Biochemist: The site on YgfB, a UPF0149 protein from Salmonella enteritidis PT4, mixes acidic side chains with hydrophobic ones. How does a 64-residue minibinder cover the greasy parts when the carboxylates beside them are so costly to strip of water?

The target sequence is: MSIQNEMPGYNEMNRFLNQQGAGLTPAEMHGLISGMICGGNNDSSWQPLLHDLTNEGLAFGHELAQALRKMHAATSDALEDDGFLFQLYLPEGDDVSVFDRADALAGWVNHFLLGLGVTQPKLDKVTGETGEAIDDLRNIAQLGYDESEDQEELEMSLEEIIEYVRVAALLCHDTFTRQQPTAPEVRKPTLH

The starting binder is: QNDFPLDRFKRLYDRMKEFFDNPGPDEDQDRKRFYRQILPIMIDFFKRKGDKEYEEKAIKLLAR

Structural biologist: We can compare variants, each made from the best design so far. All the structures and binding effects come from computation, and none from measurement.

Biochemist: Is the first trial, Q37K, neutral as far as binding goes?

Structural biologist: No, it is predicted to be beneficial. Gln37, in the binder's second helix, hydrogen-bonds to target Asp82 and rests against it and Phe84. Lysine instead bonds to the backbone of target Leu79 and Asp81. Its ammonium group probably suits the carbonyl oxygens exposed where a helix gives way to an acidic loop. Q37K is carried forward.

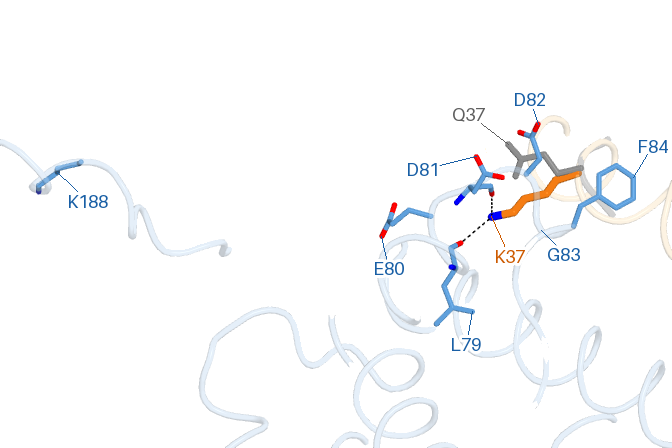
Q37K beside target Leu79, Asp81, Asp82 and Phe84, with the old side chain gray, the new one orange and target residues blue. These views use one predicted model apiece and draw its polar contacts as dashes; the discussion ignores those that don't recur across predictions.

Biochemist: After D28M, does binding go down?

Structural biologist: No, predicted binding stays level, and the edit is left out. Methionine gives up this second-helix position's salt bridge to target Arg178, but binder Asp30 picks up that arginine, which may compensate.

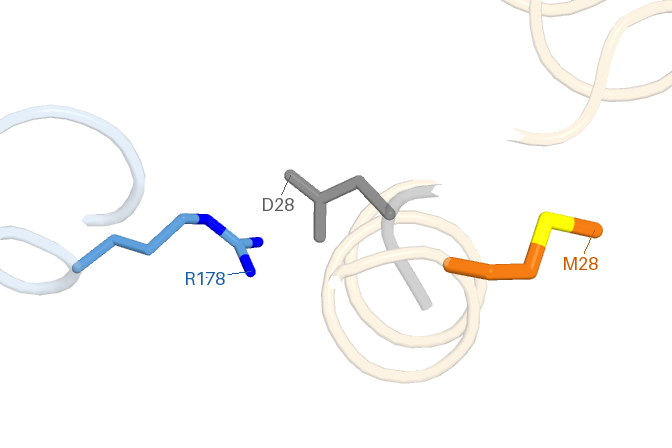
D28M near target Arg178.

Biochemist: Is the effect of F34H on affinity positive, negative or null?

Structural biologist: Null, as modelled, so phenylalanine stays. In the second helix, binder Phe34 lies against target Leu170, Leu171 and Asp174. Histidine loses Leu171 but hydrogen-bonds to the backbone of Leu170, plausibly an even trade.

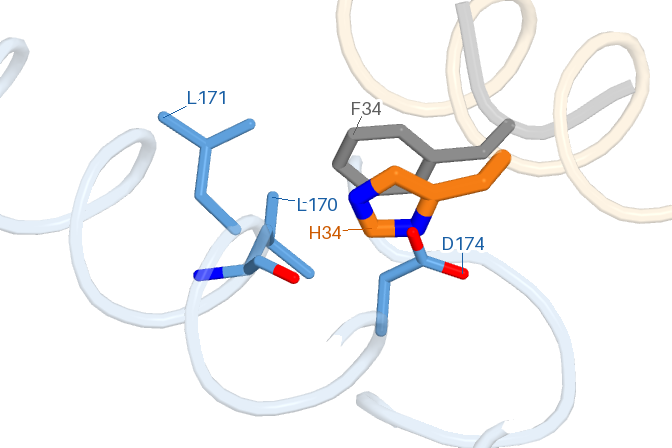
F34H with target Leu170, Leu171 and Asp174.

Biochemist: Evaluate Q1S: better binder, worse binder or equivalent?

Structural biologist: A slightly better binder, by prediction. Neither residue at the binder's N-terminus has a lasting contact with the target, so the contacts don't explain the gain. Q1S joins Q37K in the best design so far.

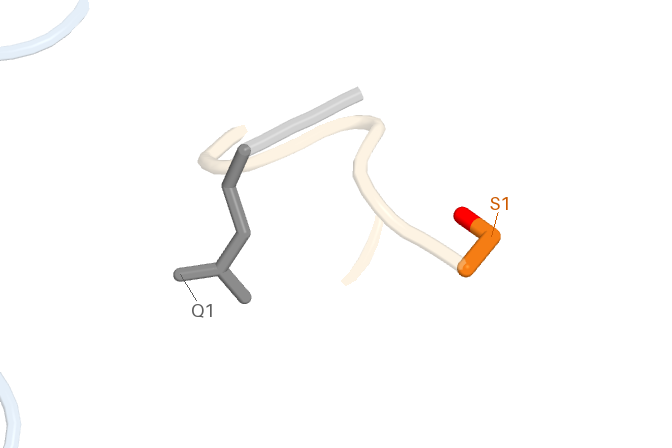
Q1S with the old binder superimposed on the new pose and no target residue close enough to draw.

Biochemist: Is P5V/D30E/R31K a neutral combination?

Structural biologist: Yes, it is computed to be neutral, and none is kept. In the binder's first helix, Val5 adds target Ile161 to proline's contacts. In the second, Glu30 pairs with target Arg178, and Lys31 forms salt bridges to target Glu129 and Asp174. Meanwhile binder Lys37 loses its backbone hydrogen bonds, which may cancel those gains.

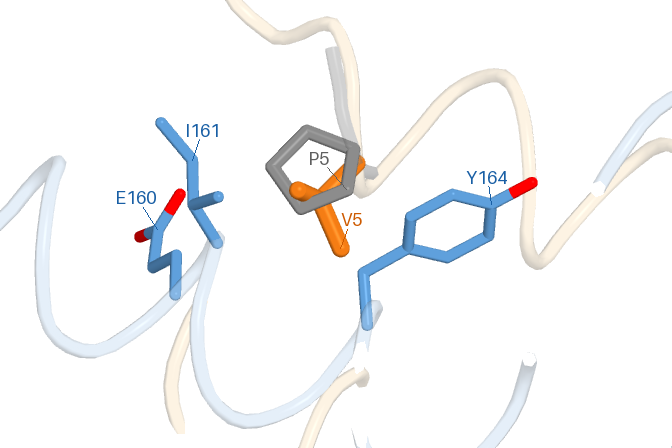
P5V with target Glu160, Ile161 and Tyr164.

Biochemist: Does binding drop with F34N?

Structural biologist: No, it is expected to hold steady, and the edit isn't adopted here. Asparagine touches only target Asp174, leaving both Leu170 and Leu171. That suggests the aromatic ring contributes little, although a new salt bridge from binder Asp26 to target Lys188 could mask a cost.

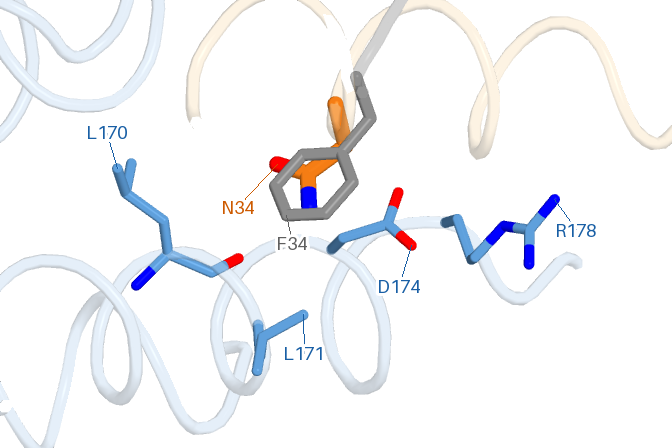
F34N with target Leu170, Leu171, Asp174 and Arg178.

Biochemist: And F45M: a positive, negative or null effect?

Structural biologist: Negative, in the prediction. Binder Phe45, late in the second helix, leans on target Glu160. Methionine reaches both Glu160 and Glu163, so touching more residues is no guarantee of improvement. A flat, rigid ring may cover the glutamate's methylene groups better than a flexible chain does. Phe45 stays.

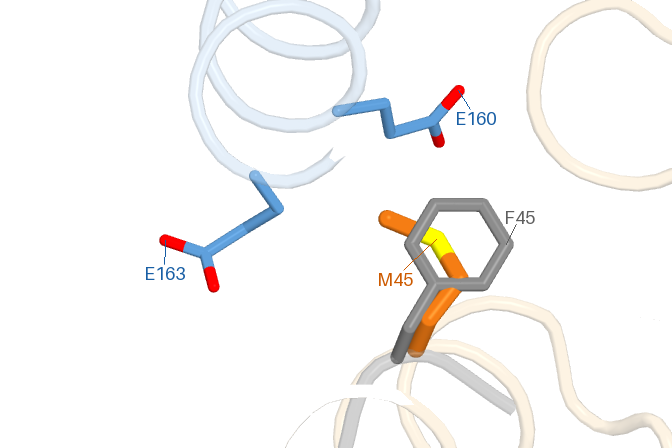
F45M beside target Glu160 and Glu163.

Biochemist: Does P5V/F34N/L62A give a better, worse or equivalent binder?

Structural biologist: A worse one, as computed, so it is set aside. Binder Val5 keeps proline's partners, Asn34 bonds to the backbone of target Leu170, and position 62 in the third helix stays off the interface. Elsewhere, binder Phe4 loses target Ile140, and binder Arg15 its salt bridge to target Glu132. The binder's first helix may be seated less well, but no single edit can be blamed.

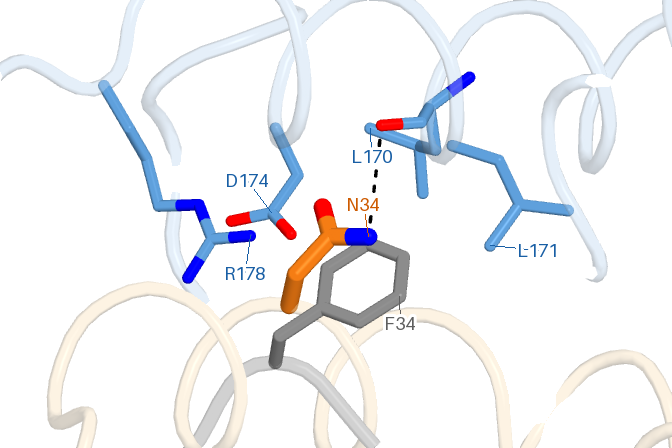
F34N, from the triple edit, near target Leu170, Leu171 and Asp174.

Biochemist: Is F34I neutral for binding?

Structural biologist: No, it is predicted to be slightly detrimental and is dropped. Isoleucine keeps target Leu170 and Asp174 but misses Leu171. Histidine and asparagine miss it too, without penalty as single edits, so the cause may instead be isoleucine's branched shape, or the lost salt bridge between binder Arg11 and target Glu132.

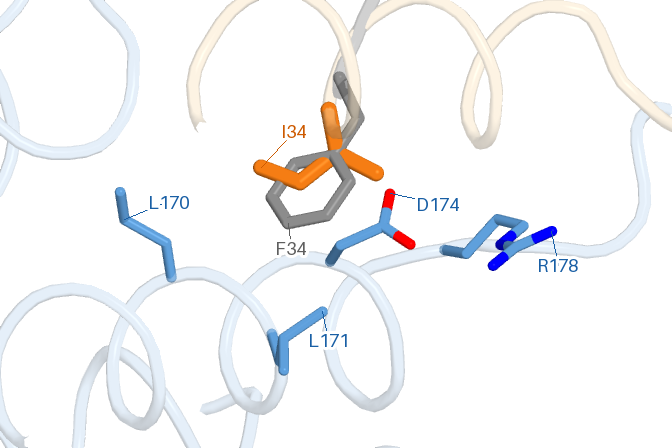
F34I with target Leu170, Leu171 and Asp174.

Biochemist: Does binding go down after K37H?

Structural biologist: Yes, predicted binding falls steeply. Histidine sits against target Asp82 and Phe84, without lysine's hydrogen bonds to the Leu79 and Asp81 backbone, and binder Ile38 loses target Leu170. Shorter and mostly uncharged, histidine probably cannot satisfy those carbonyls. Lys37 is retained.

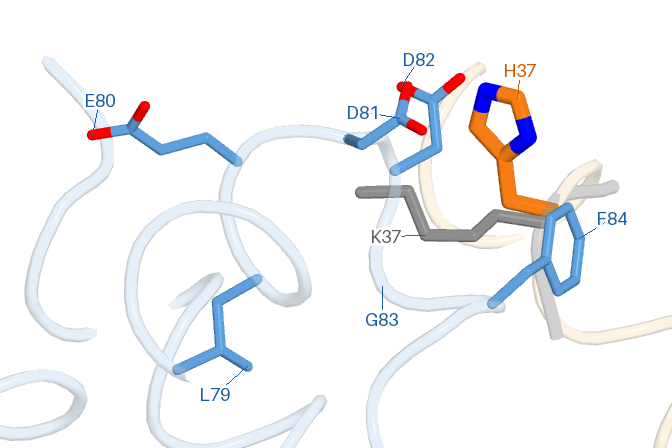
K37H beside the target segment from Leu79 to Phe84.

Biochemist: Is the effect of D30E/F34N/L62A positive, negative or null?

Structural biologist: Slightly positive, as modelled. Binder Glu30 only grazes target Asp174 and Arg178, binder Asn34 swaps leucine packing for a hydrogen bond to the backbone of target Leu170, and binder Ala62 makes no stable contact. Binder Arg31 also gains a salt bridge to target Asp174. The credit belongs to the combination, since F34N alone is neutral. All three enter the best design so far.

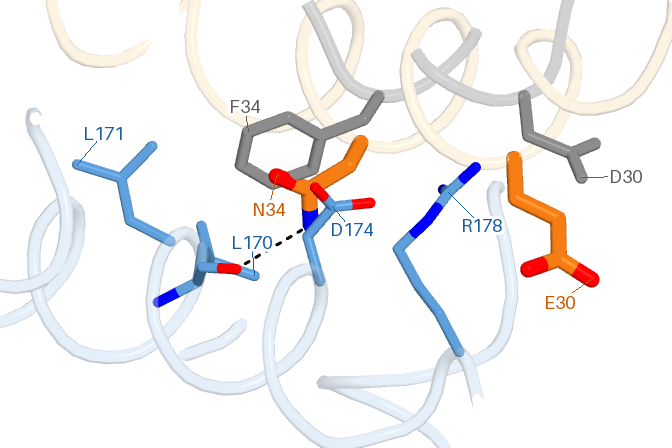
F34N and D30E with target Leu170, Leu171, Asp174 and Arg178.

Biochemist: How does N34F/K37P/K60R compare: better, worse or equivalent?

Structural biologist: Far worse, by prediction, and nothing is kept. Binder Phe34 regains the two target leucines, and position 60 in the third helix remains away from the target. Binder Pro37 touches only target Asp82, losing lysine's bonds to the backbone of Ala78, Asp81 and Phe84. Proline cannot donate hydrogen bonds and strains helices, making it the likeliest cause, though this trial doesn't isolate it.

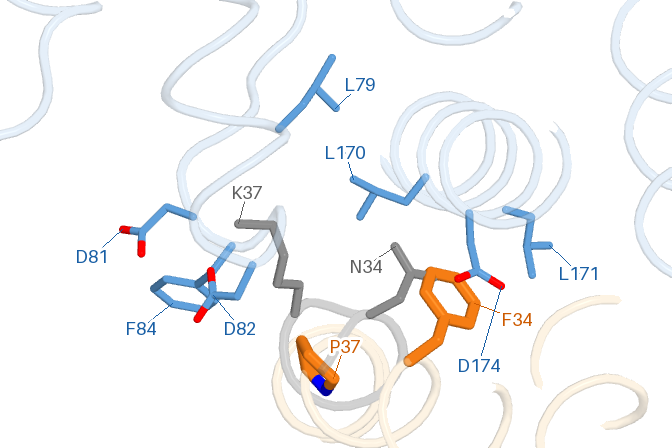
K37P and N34F with target Leu79, Asp81, Asp82, Phe84, Leu170 and Leu171.

Biochemist: Is I41L a neutral change?

Structural biologist: No, it is computed to be detrimental. Binder Ile41, midway along the second helix, fits against target Glu163, Arg166 and Val167. Leucine exchanges Arg166 for Phe84, while binder Arg8 and Arg15 lose salt bridges to target Glu132 and Glu129. The isomers are similarly hydrophobic, so shape seems to matter here. Ile41 stays.

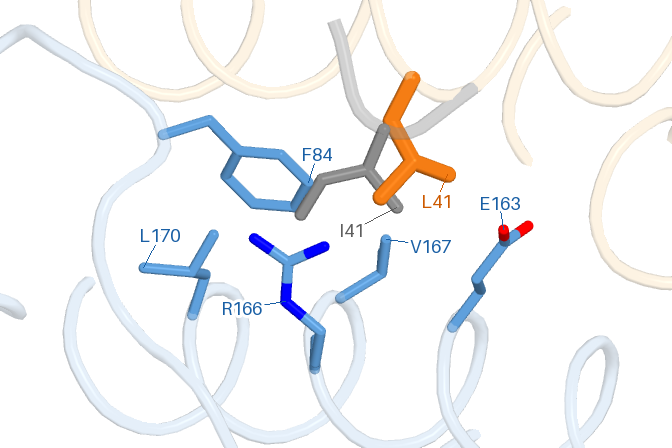
I41L among target Phe84, Glu163, Arg166 and Val167.

Biochemist: With F9E, does binding weaken?

Structural biologist: Yes, it is predicted to weaken greatly. Binder Phe9, in the first helix, nestles against target Glu163, Tyr164 and Val167. With glutamate, the binder cannot be placed reliably, so there are no new contacts to interpret. Presumably a carboxylate both forfeits the hydrophobic packing and repels Glu163. Phe9 is retained.

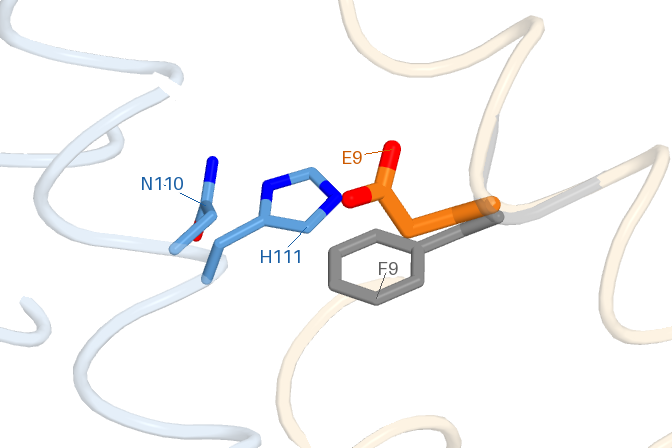
F9E with the old binder superimposed on the new pose, and target Asn110 and His111 drawn.

Biochemist: What is the effect of P5V/R15H/R31K: positive, negative or null?

Structural biologist: Null, in the prediction, so these are left out. Binder Val5 meets target Glu160 and Tyr164 just as proline does. Binder His15 replaces a salt bridge to target Glu129 with a hydrogen bond, and binder Lys31 lets go of the bridge to target Asp174. Those ion pairs appear dispensable, at least in this combination.

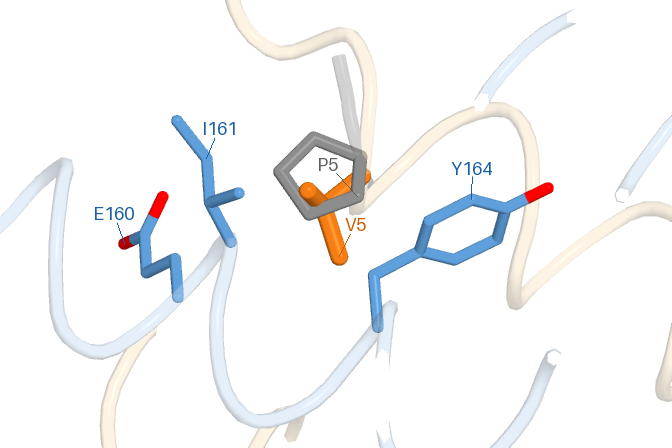
P5V, from the triple edit, beside target Glu160, Ile161 and Tyr164.

Biochemist: Evaluate R15H alone: better, worse or equivalent?

Structural biologist: Equivalent, as modelled, so arginine stays. At this first-helix position, histidine only brushes target Glu129, where arginine forms a salt bridge. The attraction may do little more than repay the cost of taking both charges partly out of water.

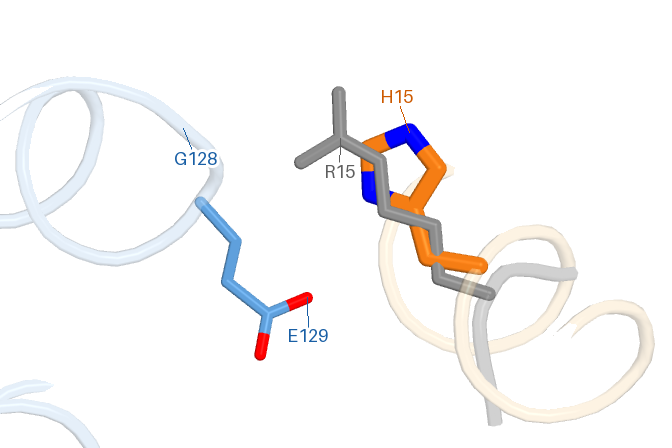
R15H near target Gly128 and Glu129.

Biochemist: Is F45H neutral as far as binding goes?

Structural biologist: No, it is expected to be highly detrimental. Histidine still lies against target Glu160, but hydrogen-bonds to Glu163 instead of packing against it, and binder Arg8 and Arg15 each lose a salt bridge. Together with methionine's result, this suggests a need for a large nonpolar ring, even among acids. Phe45 remains.

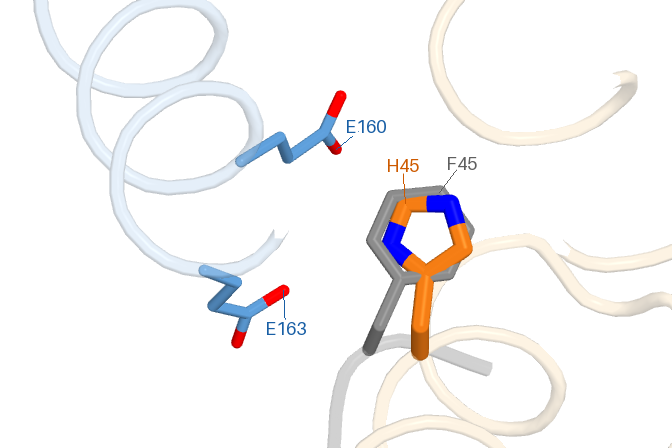
F45H with target Glu160 and Glu163.

Biochemist: Does R33K reduce binding?

Structural biologist: No, computed binding stays level, and the edit isn't taken. Binder Arg33, in the second helix, forms a salt bridge with target Asp82. Lysine still touches Asp82 but bonds to the backbone of target Glu80, so this loop seems to accommodate either cation.

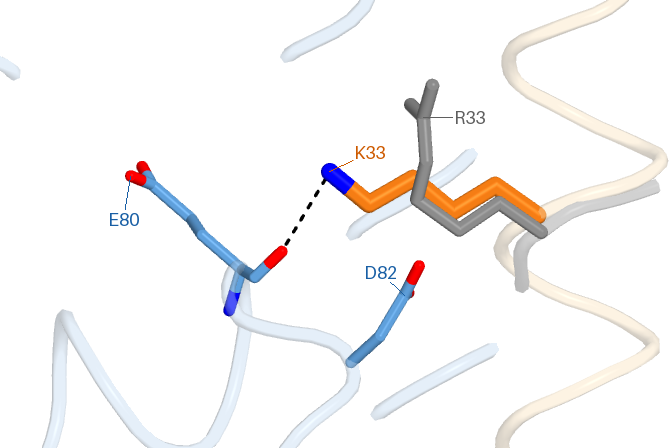
R33K beside target Glu80 and Asp82.

Biochemist: Is the effect of D44N on affinity positive, negative or null?

Structural biologist: The predicted effect is null, so aspartate stays. Binder Asp44, in the second helix, hardly reaches target Glu163. Asparagine removes a negative charge and hydrogen-bonds to that glutamate, but binder Phe45 loses its own contact with it, perhaps offsetting the benefit.

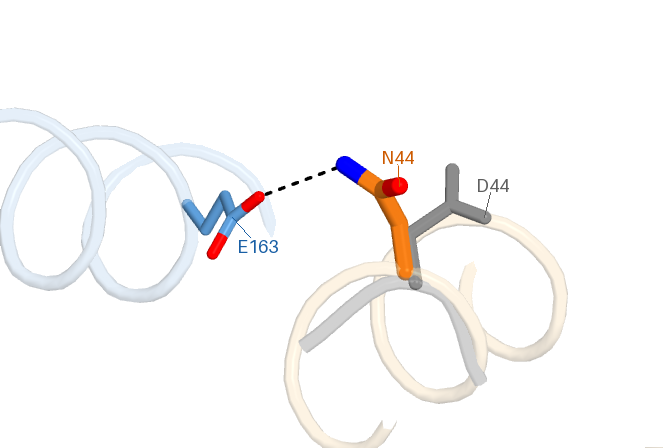
D44N next to target Glu163.

Biochemist: Which design comes out best overall?

Structural biologist: The one carrying Q1S/D30E/F34N/Q37K/L62A. It is predicted to bind far better than the start, with a confidently modelled interface. Its sequence is: SNDFPLDRFKRLYDRMKEFFDNPGPDEDQERKRNYRKILPIMIDFFKRKGDKEYEEKAIKLAAR

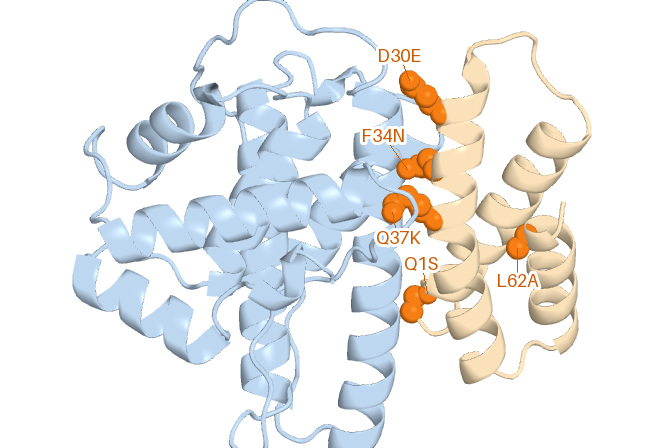
The whole final complex, with the target pale blue, the binder pale orange and side chains that differ from the start as orange spheres.

Biochemist: So what does this target want from a binder?

Structural biologist: The predictions favor lysine at binder position 37, donating hydrogen bonds to the target backbone between Ala78 and Phe84. They also favor well-fitted hydrophobic side chains along the target helix from Glu160 to Val167: phenylalanine at binder positions 9 and 45, and isoleucine at 41. Around these, binder arginines pair with target acids, though those at 15 and 33 tolerate replacement. Binder position 34 accepts asparagine or histidine as readily as phenylalanine, and isoleucine slightly less well.

They disfavor an acid at 9, histidine and probably proline at 37, leucine at 41, and methionine or histidine at 45. Acidic as this site is, a new polar contact is not predicted to make up for losing the central nonpolar packing.